Side-chain preferences of a nanobody modelled against ureidoglycolate hydrolase

The starting design was a 120-residue nanobody that sat with all three CDRs against a surface of bacterial ureidoglycolate hydrolase made mostly of loops. All structures and outcomes were inferred from structure prediction, and none was measured.

Target sequence: MKTIKAVPITKEGFAPFGRYVNLLEIPARVSEDFTAHSTPGELVDEPMNLGITACKAAAQFDSISMERHMLTEEPQFCGDGAMVLTVADSDPDTCPKEEDVRAFIMRPGDVAVVAKGIWHDANHGVDKDTYYYFLATNKEPDNLREIEWVEIQPGPVRVNVKEEE

Starting nanobody: ELQLVESGGGLVQAGGSLTVSCAASGDVSKIYIMGWSRQAPGKERELVAEITRRGYDYYADTVKGRFTISRDNAKNTLYLQMNSLKPEDTAMYYCAALTRSKEEGPQRHWGQGTQVTVSG

Modelled complex:
Amino acid sequence: MKTIKAVPITKEGFAPFGRYVNLLEIPARVSEDFTAHSTPGELVDEPMNLGITACKAAAQFDSISMERHMLTEEPQFCGDGAMVLTVADSDPDTCPKEEDVRAFIMRPGDVAVVAKGIWHDANHGVDKDTYYYFLATNKEPDNLREIEWVEIQPGPVRVNVKEEE
Amino acid sequence: ELQLVESGGGLVQAGGSLTVSCAASGDVSKIYIMGWSRQAPGKERELVAEITRRGYDYYADTVKGRFTISRDNAKNTLYLQMNSLKPEDTAMYYCAALTRSKEEGPQRHWGQGTQVTVSG
């Protein structure tokens, strides 16, 4: 069983899978009552539904199968805690390949935009059970092949979540 | 290095039909999704239709039932058959391709557009 370590998300590391921004690194608009960070332009260029997913903490987990969405990007961002996003940039018309699997630790302030056709697994909390928000198009989910889960080949990938100093 | 060239635009009467096409050349092996977007004067660009390599497609509600997207993989050419055209369909129509590679990740490429004008 191949084993990988989850690493802090970066623009360079995430580039094969989509777009990344850290909102807190964008210069703030400051007022007496608030400090705000926002992207200078549109994050996505299609109408999107907003969703929320609860996920369980894991110090280690096995990624067995993945899904991909051919017709929507999927921005994701943390709720109250850090989470692991597991992705693969394997050919969307075949299957996720273990050699392509990567895992990224995201924290509040990080935004990952998973590109169309990129394989991804369920997220896990890092230190505690948590939740995250996602955006996806309002295109119809009756597109069954878009949500098909496919086993990683030749086998599952073990993900170690524990950070090392 | 990937190039997308649209053609087939023109002036057509309301209720008429028109086919626009997009020839892809260069590094075409990396293309996974192709589609059409349009931009009318004073409006934002909007997605019209998309199609995957397996022929899985999507249409915006405003064109569903009237437009048909297709691709010819042997010719690397994308088509949009537009029927029952309305003045609201008047726009610049852009071909788009989504490519992927290990080196560059996902990239979206645009053609220069072809004008469709529906009168009447």
């Amino acid at each position: 069983m191949k084993t990988i370590k989850a690493v802090p998300i970066t623009k360079e590391g995430f580039a094969p899978f989509g777009r990344y921004v850290n909102l807190l690194e964008i210069p703030a608009r400051v007022s007496e009552d608030f400090t705000a960070h926002s992207t200078p332009g549109e994050l996505v260029d299609e109408p999107m539904n907003l969703g929320i997913t609860a996920c369980k903490a894991a110090a280690q987990f096995d990624s067995i199968s993945m899904e991909r969405h051919m017709l929507t990007e999927e921005p994701q961002f943390c709720g109250d805690g850090a989470m692991v996003l597991t992705v693969a940039d394997s050919d969307p018309d075949t299957c996720p390949k273990e050699e392509d699997v990567r895992a990224f630790i995201m924290r509040p302030g990080d935004v990952a935009v998973v590109a169309k056709g990129i394989w991804h697994d369920a997220n896990h909390g890092v230190d505690k059970d948590t939740y995250y928000y996602f955006l996806a198009t309002n295109k119809e989910p009756d597109n069954l092949r878009e949500i098909e889960w496919v086993e990683i080949q030749p086998g599952p990938v073990r993900v170690n979540v524990k950070e090392e100093e | 290095e990937l190039q997308l060239v649209e053609s087939g635009g023109g002036l057509v009467q309301a209720g008429g039909s028109l086919t626009v096409s997009c020839a892809a050349s260069g590094d075409v092996s990396k293309i996974y999704i192709m589609g059409w977007s349009r931009q009318a004067p004073g409006k934002e660009r909007e997605l019209v239709a998309e199609i995957t390599r397996r022929g899985y497609d999507y249409y915006a509600d405003t064109v569903k039932g009237r437009f048909t997207i297709s691709r010819d993989n042997a010719k690397n050419t994308l088509y949009l058959q537009m029927n029952s055209l309305k003045p609201e369909d008047t726009a610049m129509y852009y071909c788009a391709a989504l490519t992927r590679s290990k080196e560059e990740g996902p990239q979206r490429h645009w053609g220069q557009g072809t004008q469709v004008t529906v009168s009447g």

Residues are numbered sequentially along each chain, without an antibody scheme. The binder's Ile33 in CDR1 rested on target Met70 and Lys116. In CDR2, Glu50 paired with target Lys116 and Lys139, and Arg53 with target Asp93. In CDR3, Lys102 paired with target Asp89 and Asp100, while Pro106 lay against target Pro16, Phe17 and Ala115. Each round edited the best nanobody so far, called the parent sequence, and was judged against it.

Round 1 combined I33L, E50V and R100T. Ile33 and Glu50 both met target Lys116, and Arg100 in CDR3 hydrogen-bonded to the target backbone at Asp89, Ser90 and Gly117. The variant was expected to be a far weaker binder. It could not be placed reliably on the target. Losing the Glu50 salt bridges was a plausible cause, but the three edits could not be separated.

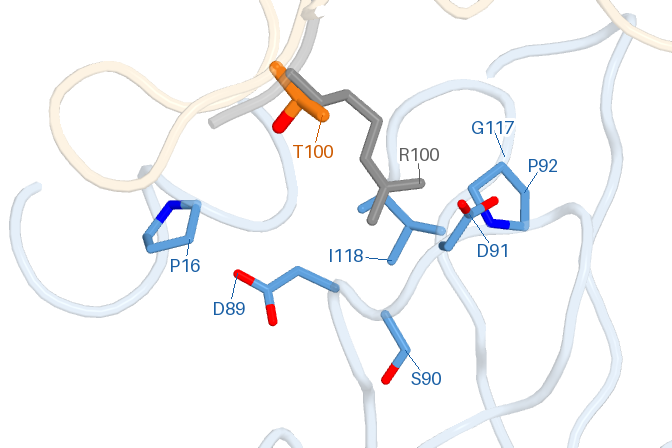
R100T laid onto the parent's pose, with the old side chain gray, the new one orange and target residues, including Asp89, Ser90 and Gly117, blue. Each close-up shows one of several predicted models, with close polar atoms joined by dashes; some don't hold up in repeat predictions, and the text doesn't count them.

Round 2 made the edit L98W in CDR3, where leucine only grazed target Lys116. The modelled interface improved, and the variant became the parent sequence. Trp98 lay against target Glu73 and Lys116, and binder Pro106 gained contact with target Ile118, although Arg100 lost its bonds to target Ser90 and Gly117. Closer engagement around Lys116 may have helped, as may the adjustment elsewhere in CDR3.

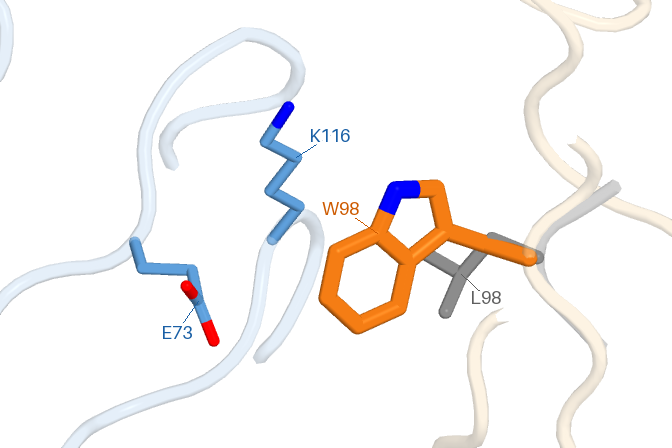
L98W beside target Glu73 and Lys116.

Round 3 paired I33D with G105R. Ile33 rested on target Met70 and Lys116, whereas Gly105 in CDR3 scarcely reached target Ala15 and Pro16. The pair was predicted to be deleterious. Arg105 settled against target Ala15, but Asp33 kept only glancing contacts. A carboxylate is a poor partner for methionine, which may explain the result, though neither edit was tested alone.

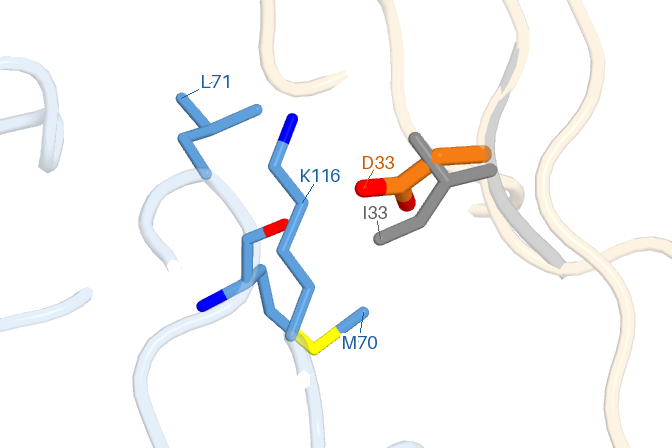
I33D with target Met70, Leu71 and Lys116.

Round 4 introduced E50W and Y58R in CDR2. Glu50 formed a salt bridge with target Lys116, and Tyr58 leaned on target Leu71 and Lys139. The modelled interface deteriorated sharply, leaving no dependable binding orientation. Together the edits removed a negative charge and added bulk and a positive charge near target lysines, probably a poor match in both shape and charge.

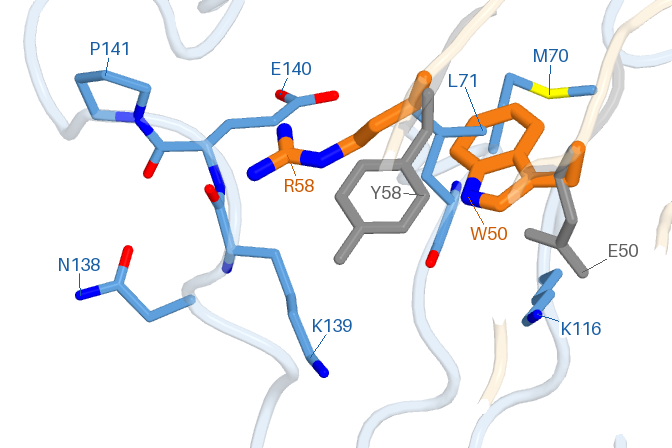
E50W and Y58R laid onto the parent's pose, near target Leu71, Lys116 and Lys139.

In round 5, P106A removed the ring that lay against target Pro16, Phe17, Ala115 and Ile118. A weaker binder was predicted. Ala106 made a backbone-to-backbone hydrogen bond with target Pro16, but this apparently did not repay the loss of nonpolar packing.

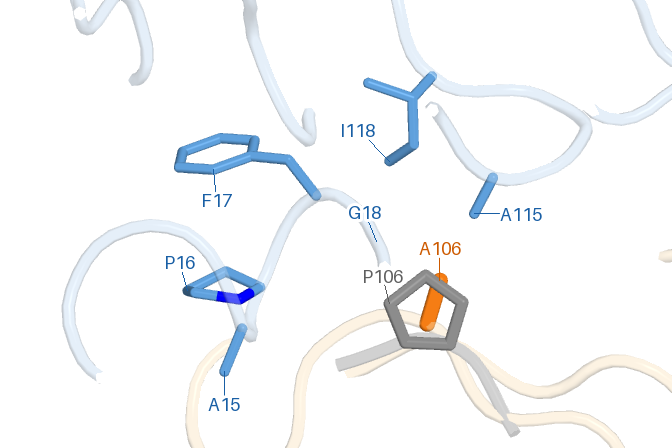
P106A among target Pro16, Phe17, Ala115 and Ile118.

Round 6 tried P106L, offering a larger nonpolar side chain to the same target patch. The edit was predicted to be strongly deleterious, and the nanobody's position became uncertain. Hydrophobicity alone thus seemed insufficient, and proline's compact shape or its restraint of the backbone probably mattered.

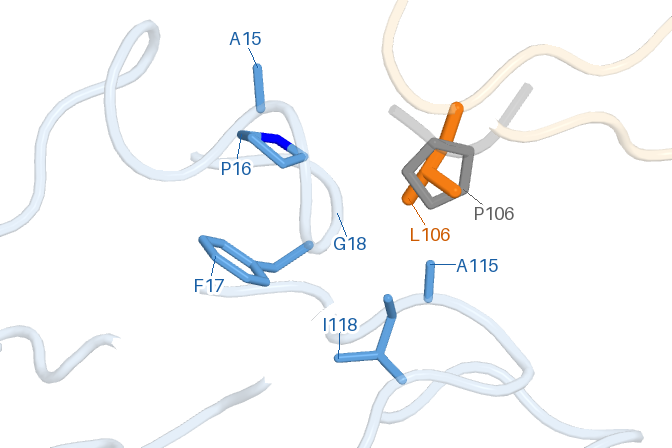
P106L with target Pro16, Phe17 and Ala115.

Round 7 replaced that proline with a polar amide through P106N. This variant was expected to bind far more weakly than the parent sequence. No trustworthy contacts emerged, but asparagine would plausibly both loosen the loop and bring polar atoms against a largely nonpolar surface.

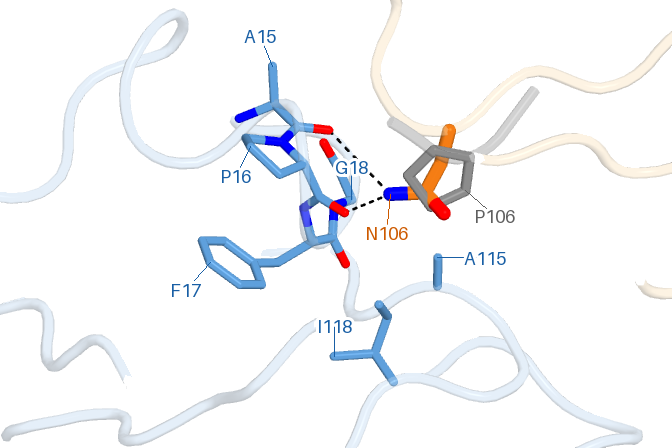
P106N facing target Pro16, Phe17 and Ile118.

Round 8 made the edit Y32R in CDR1. Tyr32 lay along target Lys116 and hydrogen-bonded to its backbone. The modelled interface deteriorated severely, with no well-defined complex remaining. A positive charge so near that lysine was a likely liability.

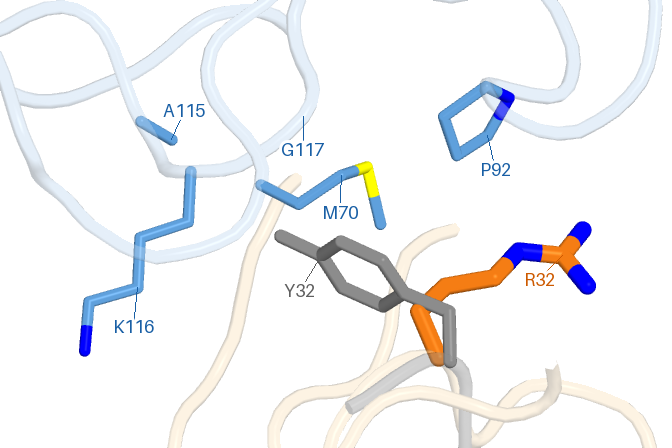
Y32R near target Met70, Pro92 and Lys116.

Round 9 combined I33L with R100Y. Ile33 contacted target Met70 and Lys116, while Arg100 bonded to the backbone of target Asp89 and rested on target Pro92. The prediction was for a much weaker binder, whose placement was unresolved. Leucine branches differently from isoleucine, and a rigid tyrosine ring may not reproduce arginine's backbone bond, so either edit could have been responsible.

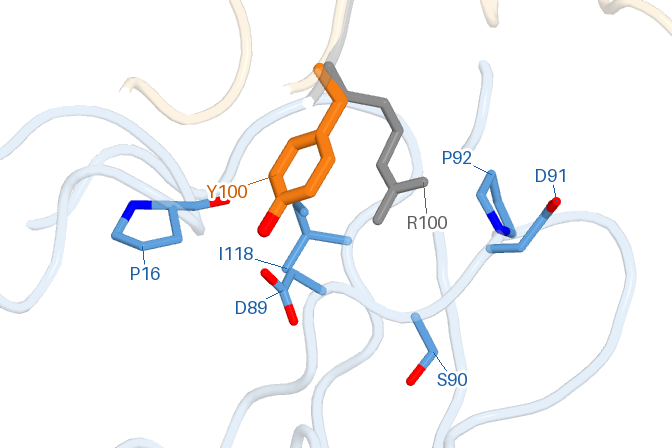
R100Y laid onto the parent's pose, near target Asp89, Ser90 and Pro92.

Round 10 brought E50D and R53Y. Glu50 paired with target Lys116, and Arg53 with target Asp91 and Asp93. The combination was predicted to be highly deleterious and gave no reliable arrangement of the chains. Aspartate keeps the charge but shortens the reach, and tyrosine is uncharged, so salt bridges may have failed at either site.

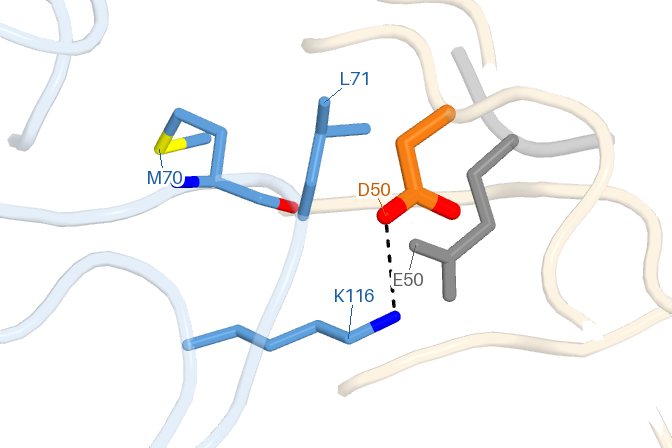
E50D beside target Met70, Leu71 and Lys116.

Round 11 tested R54K in CDR2, where arginine lay against target Asp93. The edit was predicted to be neutral and was not retained. Lys54 kept the contact, and binder Arg100 regained its bond to target Ser90. Either long, basic side chain seemed to suit this acidic neighbour.

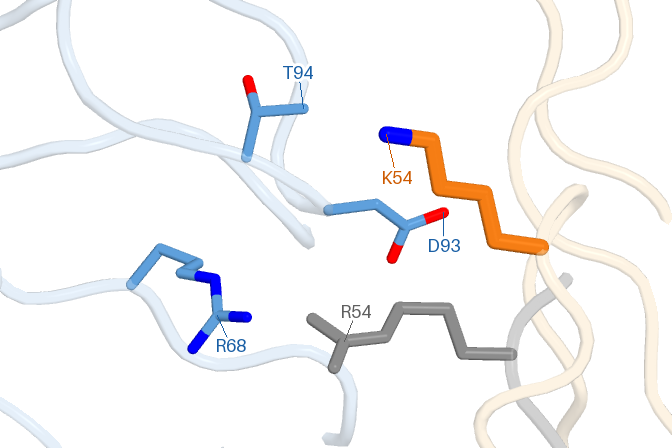
R54K with target Arg68, Asp93 and Thr94.

Round 12 made the edit Y56L in CDR2. Tyr56 had touched target Leu71 and Asn143 in the starting design but had no consistent partner in the parent sequence. The variant was expected to be a stronger binder and was carried forward. Leu56 nestled against target Leu71, Pro141 and Leu144, suggesting that a smaller aliphatic side chain fitted this nonpolar patch better than a phenol ring.

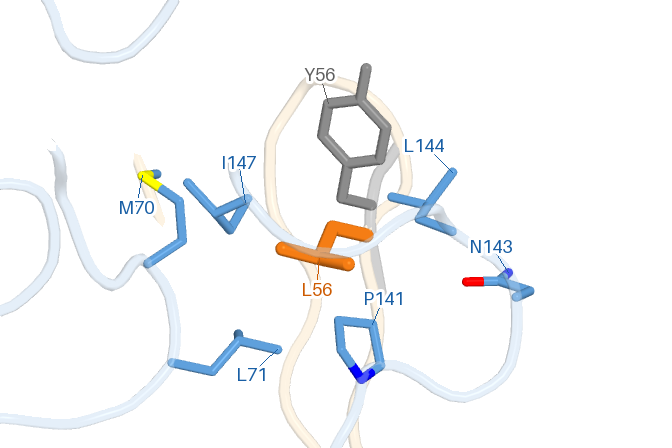
Y56L among target Leu71, Pro141 and Leu144.

In round 13, R108K altered a CDR3 arginine that formed a salt bridge with target Asp45. The modelled interface was about as good as before, and the parent sequence stood. Lys108 preserved the bridge, presumably because either positive group could serve there.

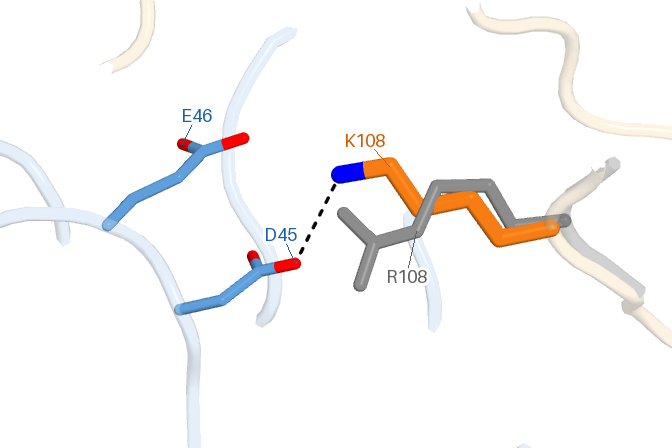
R108K beside target Asp45 and Glu46.

Round 14 tested R100Q. Arg100 bonded to the target backbone at Asp89 and Ser90 and lay on target Pro92. The edit was predicted to be deleterious. Gln100 bonded instead to the backbone of target Pro16, so in this background the shorter, neutral side chain appeared to give up its hold on the acidic loop.

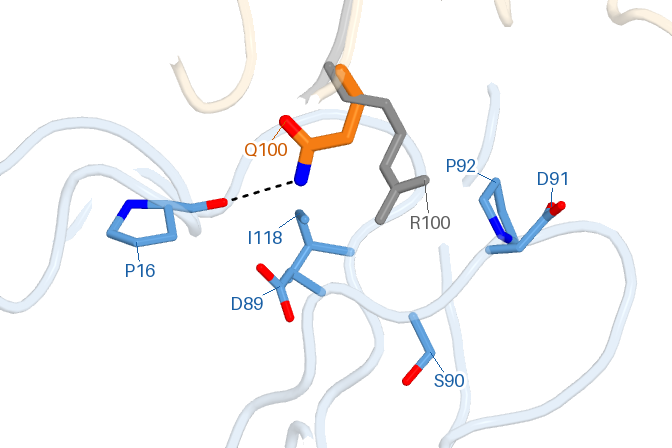
R100Q with target Pro16, Asp89, Ser90 and Pro92.

Round 15 introduced I33Q at the isoleucine resting on target Met70 and Lys116. The modelled interface deteriorated. Gln33 hydrogen-bonded to the backbone of target Met70, but the earlier packing disappeared, and binder Trp98 also lost contact with target Lys116. As with aspartate, a polar group seemed a poor exchange for isoleucine's fit.

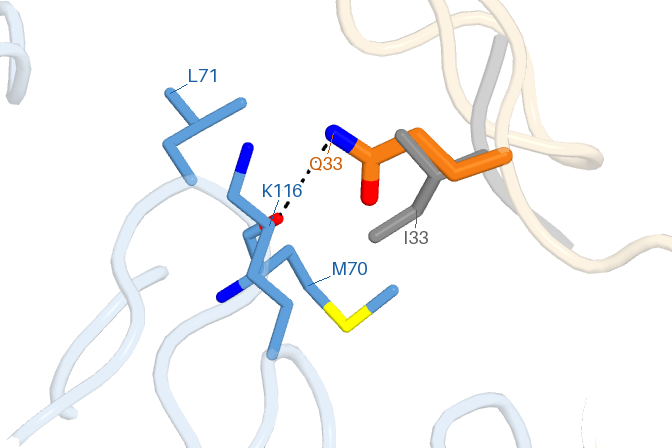
I33Q near target Met70, Leu71 and Lys116.

Round 16 combined Y32S, G55R and P106G. Tyr32 contacted target Met70 and Lys116, Gly55 in CDR2 brushed target Asn143 and Leu144, and Pro106 occupied the patch around target Phe17. A far weaker binder was expected, and no settled complex emerged. Loss of the proline was a reasonable suspect given the earlier single edits, though the other changes may have contributed.

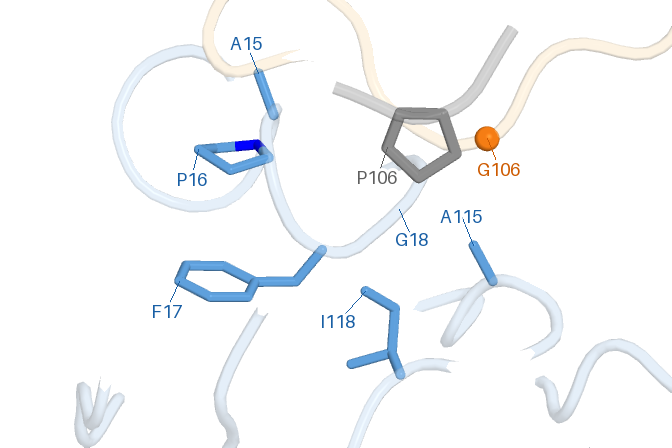
P106G with target Pro16, Phe17, Ala115 and Ile118.

Round 17 combined Y32L, R54K and R100Q. Tyr32 lay on target Met70 and Lys116, Arg54 on target Asp93, and Arg100 on target Pro92, each also bonding to the target backbone. The set was predicted to be beneficial and entered the parent sequence. Leu32 now rested on target Pro92, Lys54 stayed against target Asp93, and Gln100 bonded to the backbone of target Asp89. Alone, R54K had been neutral and R100Q deleterious. Leucine may have compensated by taking over the Pro92 contact, but Y32L was never isolated.

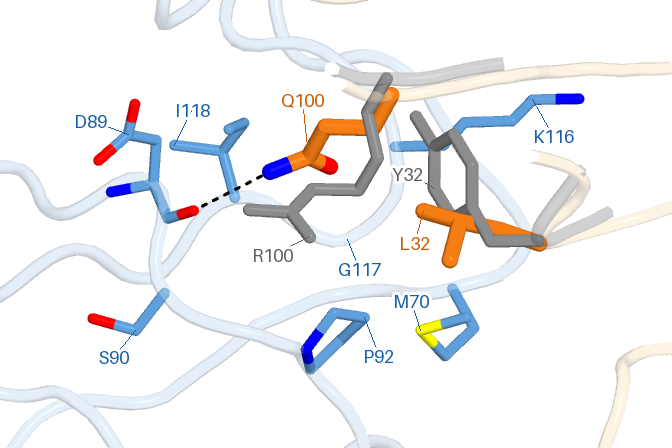
Y32L and R100Q near target Met70, Asp89, Pro92 and Lys116.

Round 18 paired W98D with R108K. Trp98 lay against target Glu73, Ala115 and Lys116, while Arg108 paired with target Asp45 and sat near the like charge of target Lys116. The modelled interface improved, and both edits were kept. Asp98 made only marginal contact with Lys116, and Lys108 stayed near that lysine without the Asp45 bridge, so the contacts did not explain the gain. An acid near these lysines may have eased repulsion. In any case, a large ring at position 98 was dispensable here.

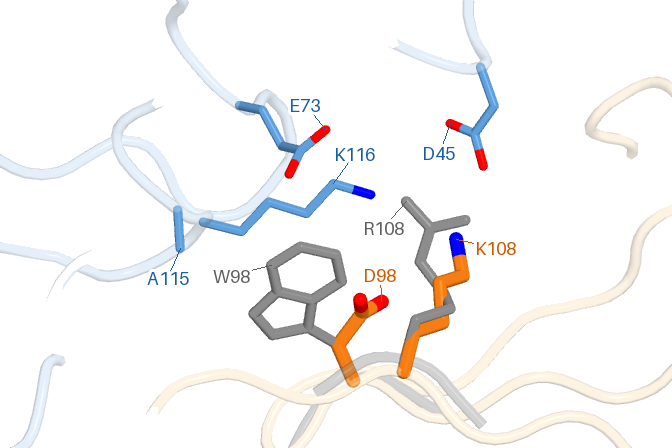
W98D and R108K with target Asp45, Glu73, Ala115 and Lys116.

The round 18 variant ranked highest in the series. It carried Y32L, R54K, Y56L, L98D, R100Q and R108K relative to the starting design, had a confidently modelled interface and was expected to be a far stronger binder.

Final nanobody: ELQLVESGGGLVQAGGSLTVSCAASGDVSKILIMGWSRQAPGKERELVAEITRKGLDYYADTVKGRFTISRDNAKNTLYLQMNSLKPEDTAMYYCAADTQSKEEGPQKHWGQGTQVTVSG

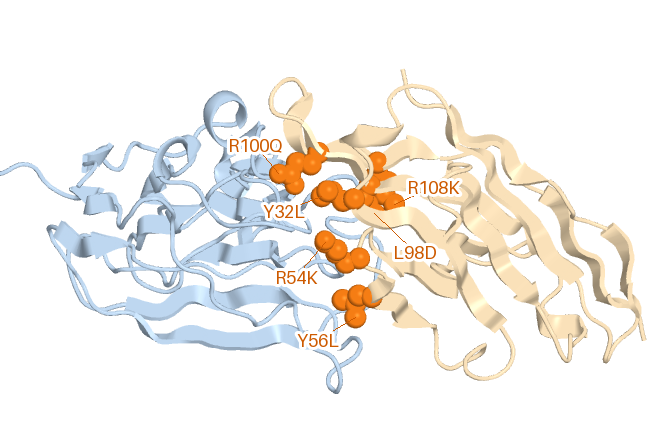
The whole final complex, with the target pale blue, the binder pale orange and side chains that differ from the start as orange spheres.

Overall, the predictions favored a binder with well-fitted nonpolar side chains and complementary charges. The clearest preference was for proline at position 106, against target Pro16, Phe17 and Ala115, where every replacement fared worse. Isoleucine was favored at 33, on target Met70 and Lys116, and leucine at 56, beside target Leu71, with Thr52 and Tyr58 adding packing on target Met70 and Lys139. The best design also kept Glu50 opposite target Lys116 and Lys139, Arg53 opposite target Asp91 and Asp93, and Lys102 opposite target Asp89 and Asp100, although none of these charged positions was edited alone.

Binder positions 54 and 108 accepted either arginine or lysine. Leu32 with Gln100, and Asp98 with Lys108, were supported as parts of combined edits and are best copied together. The predictions argued against polar residues at 33, arginine at 32, replacing Arg100 with glutamine on its own, and combinations that disturbed the CDR2 salt bridges.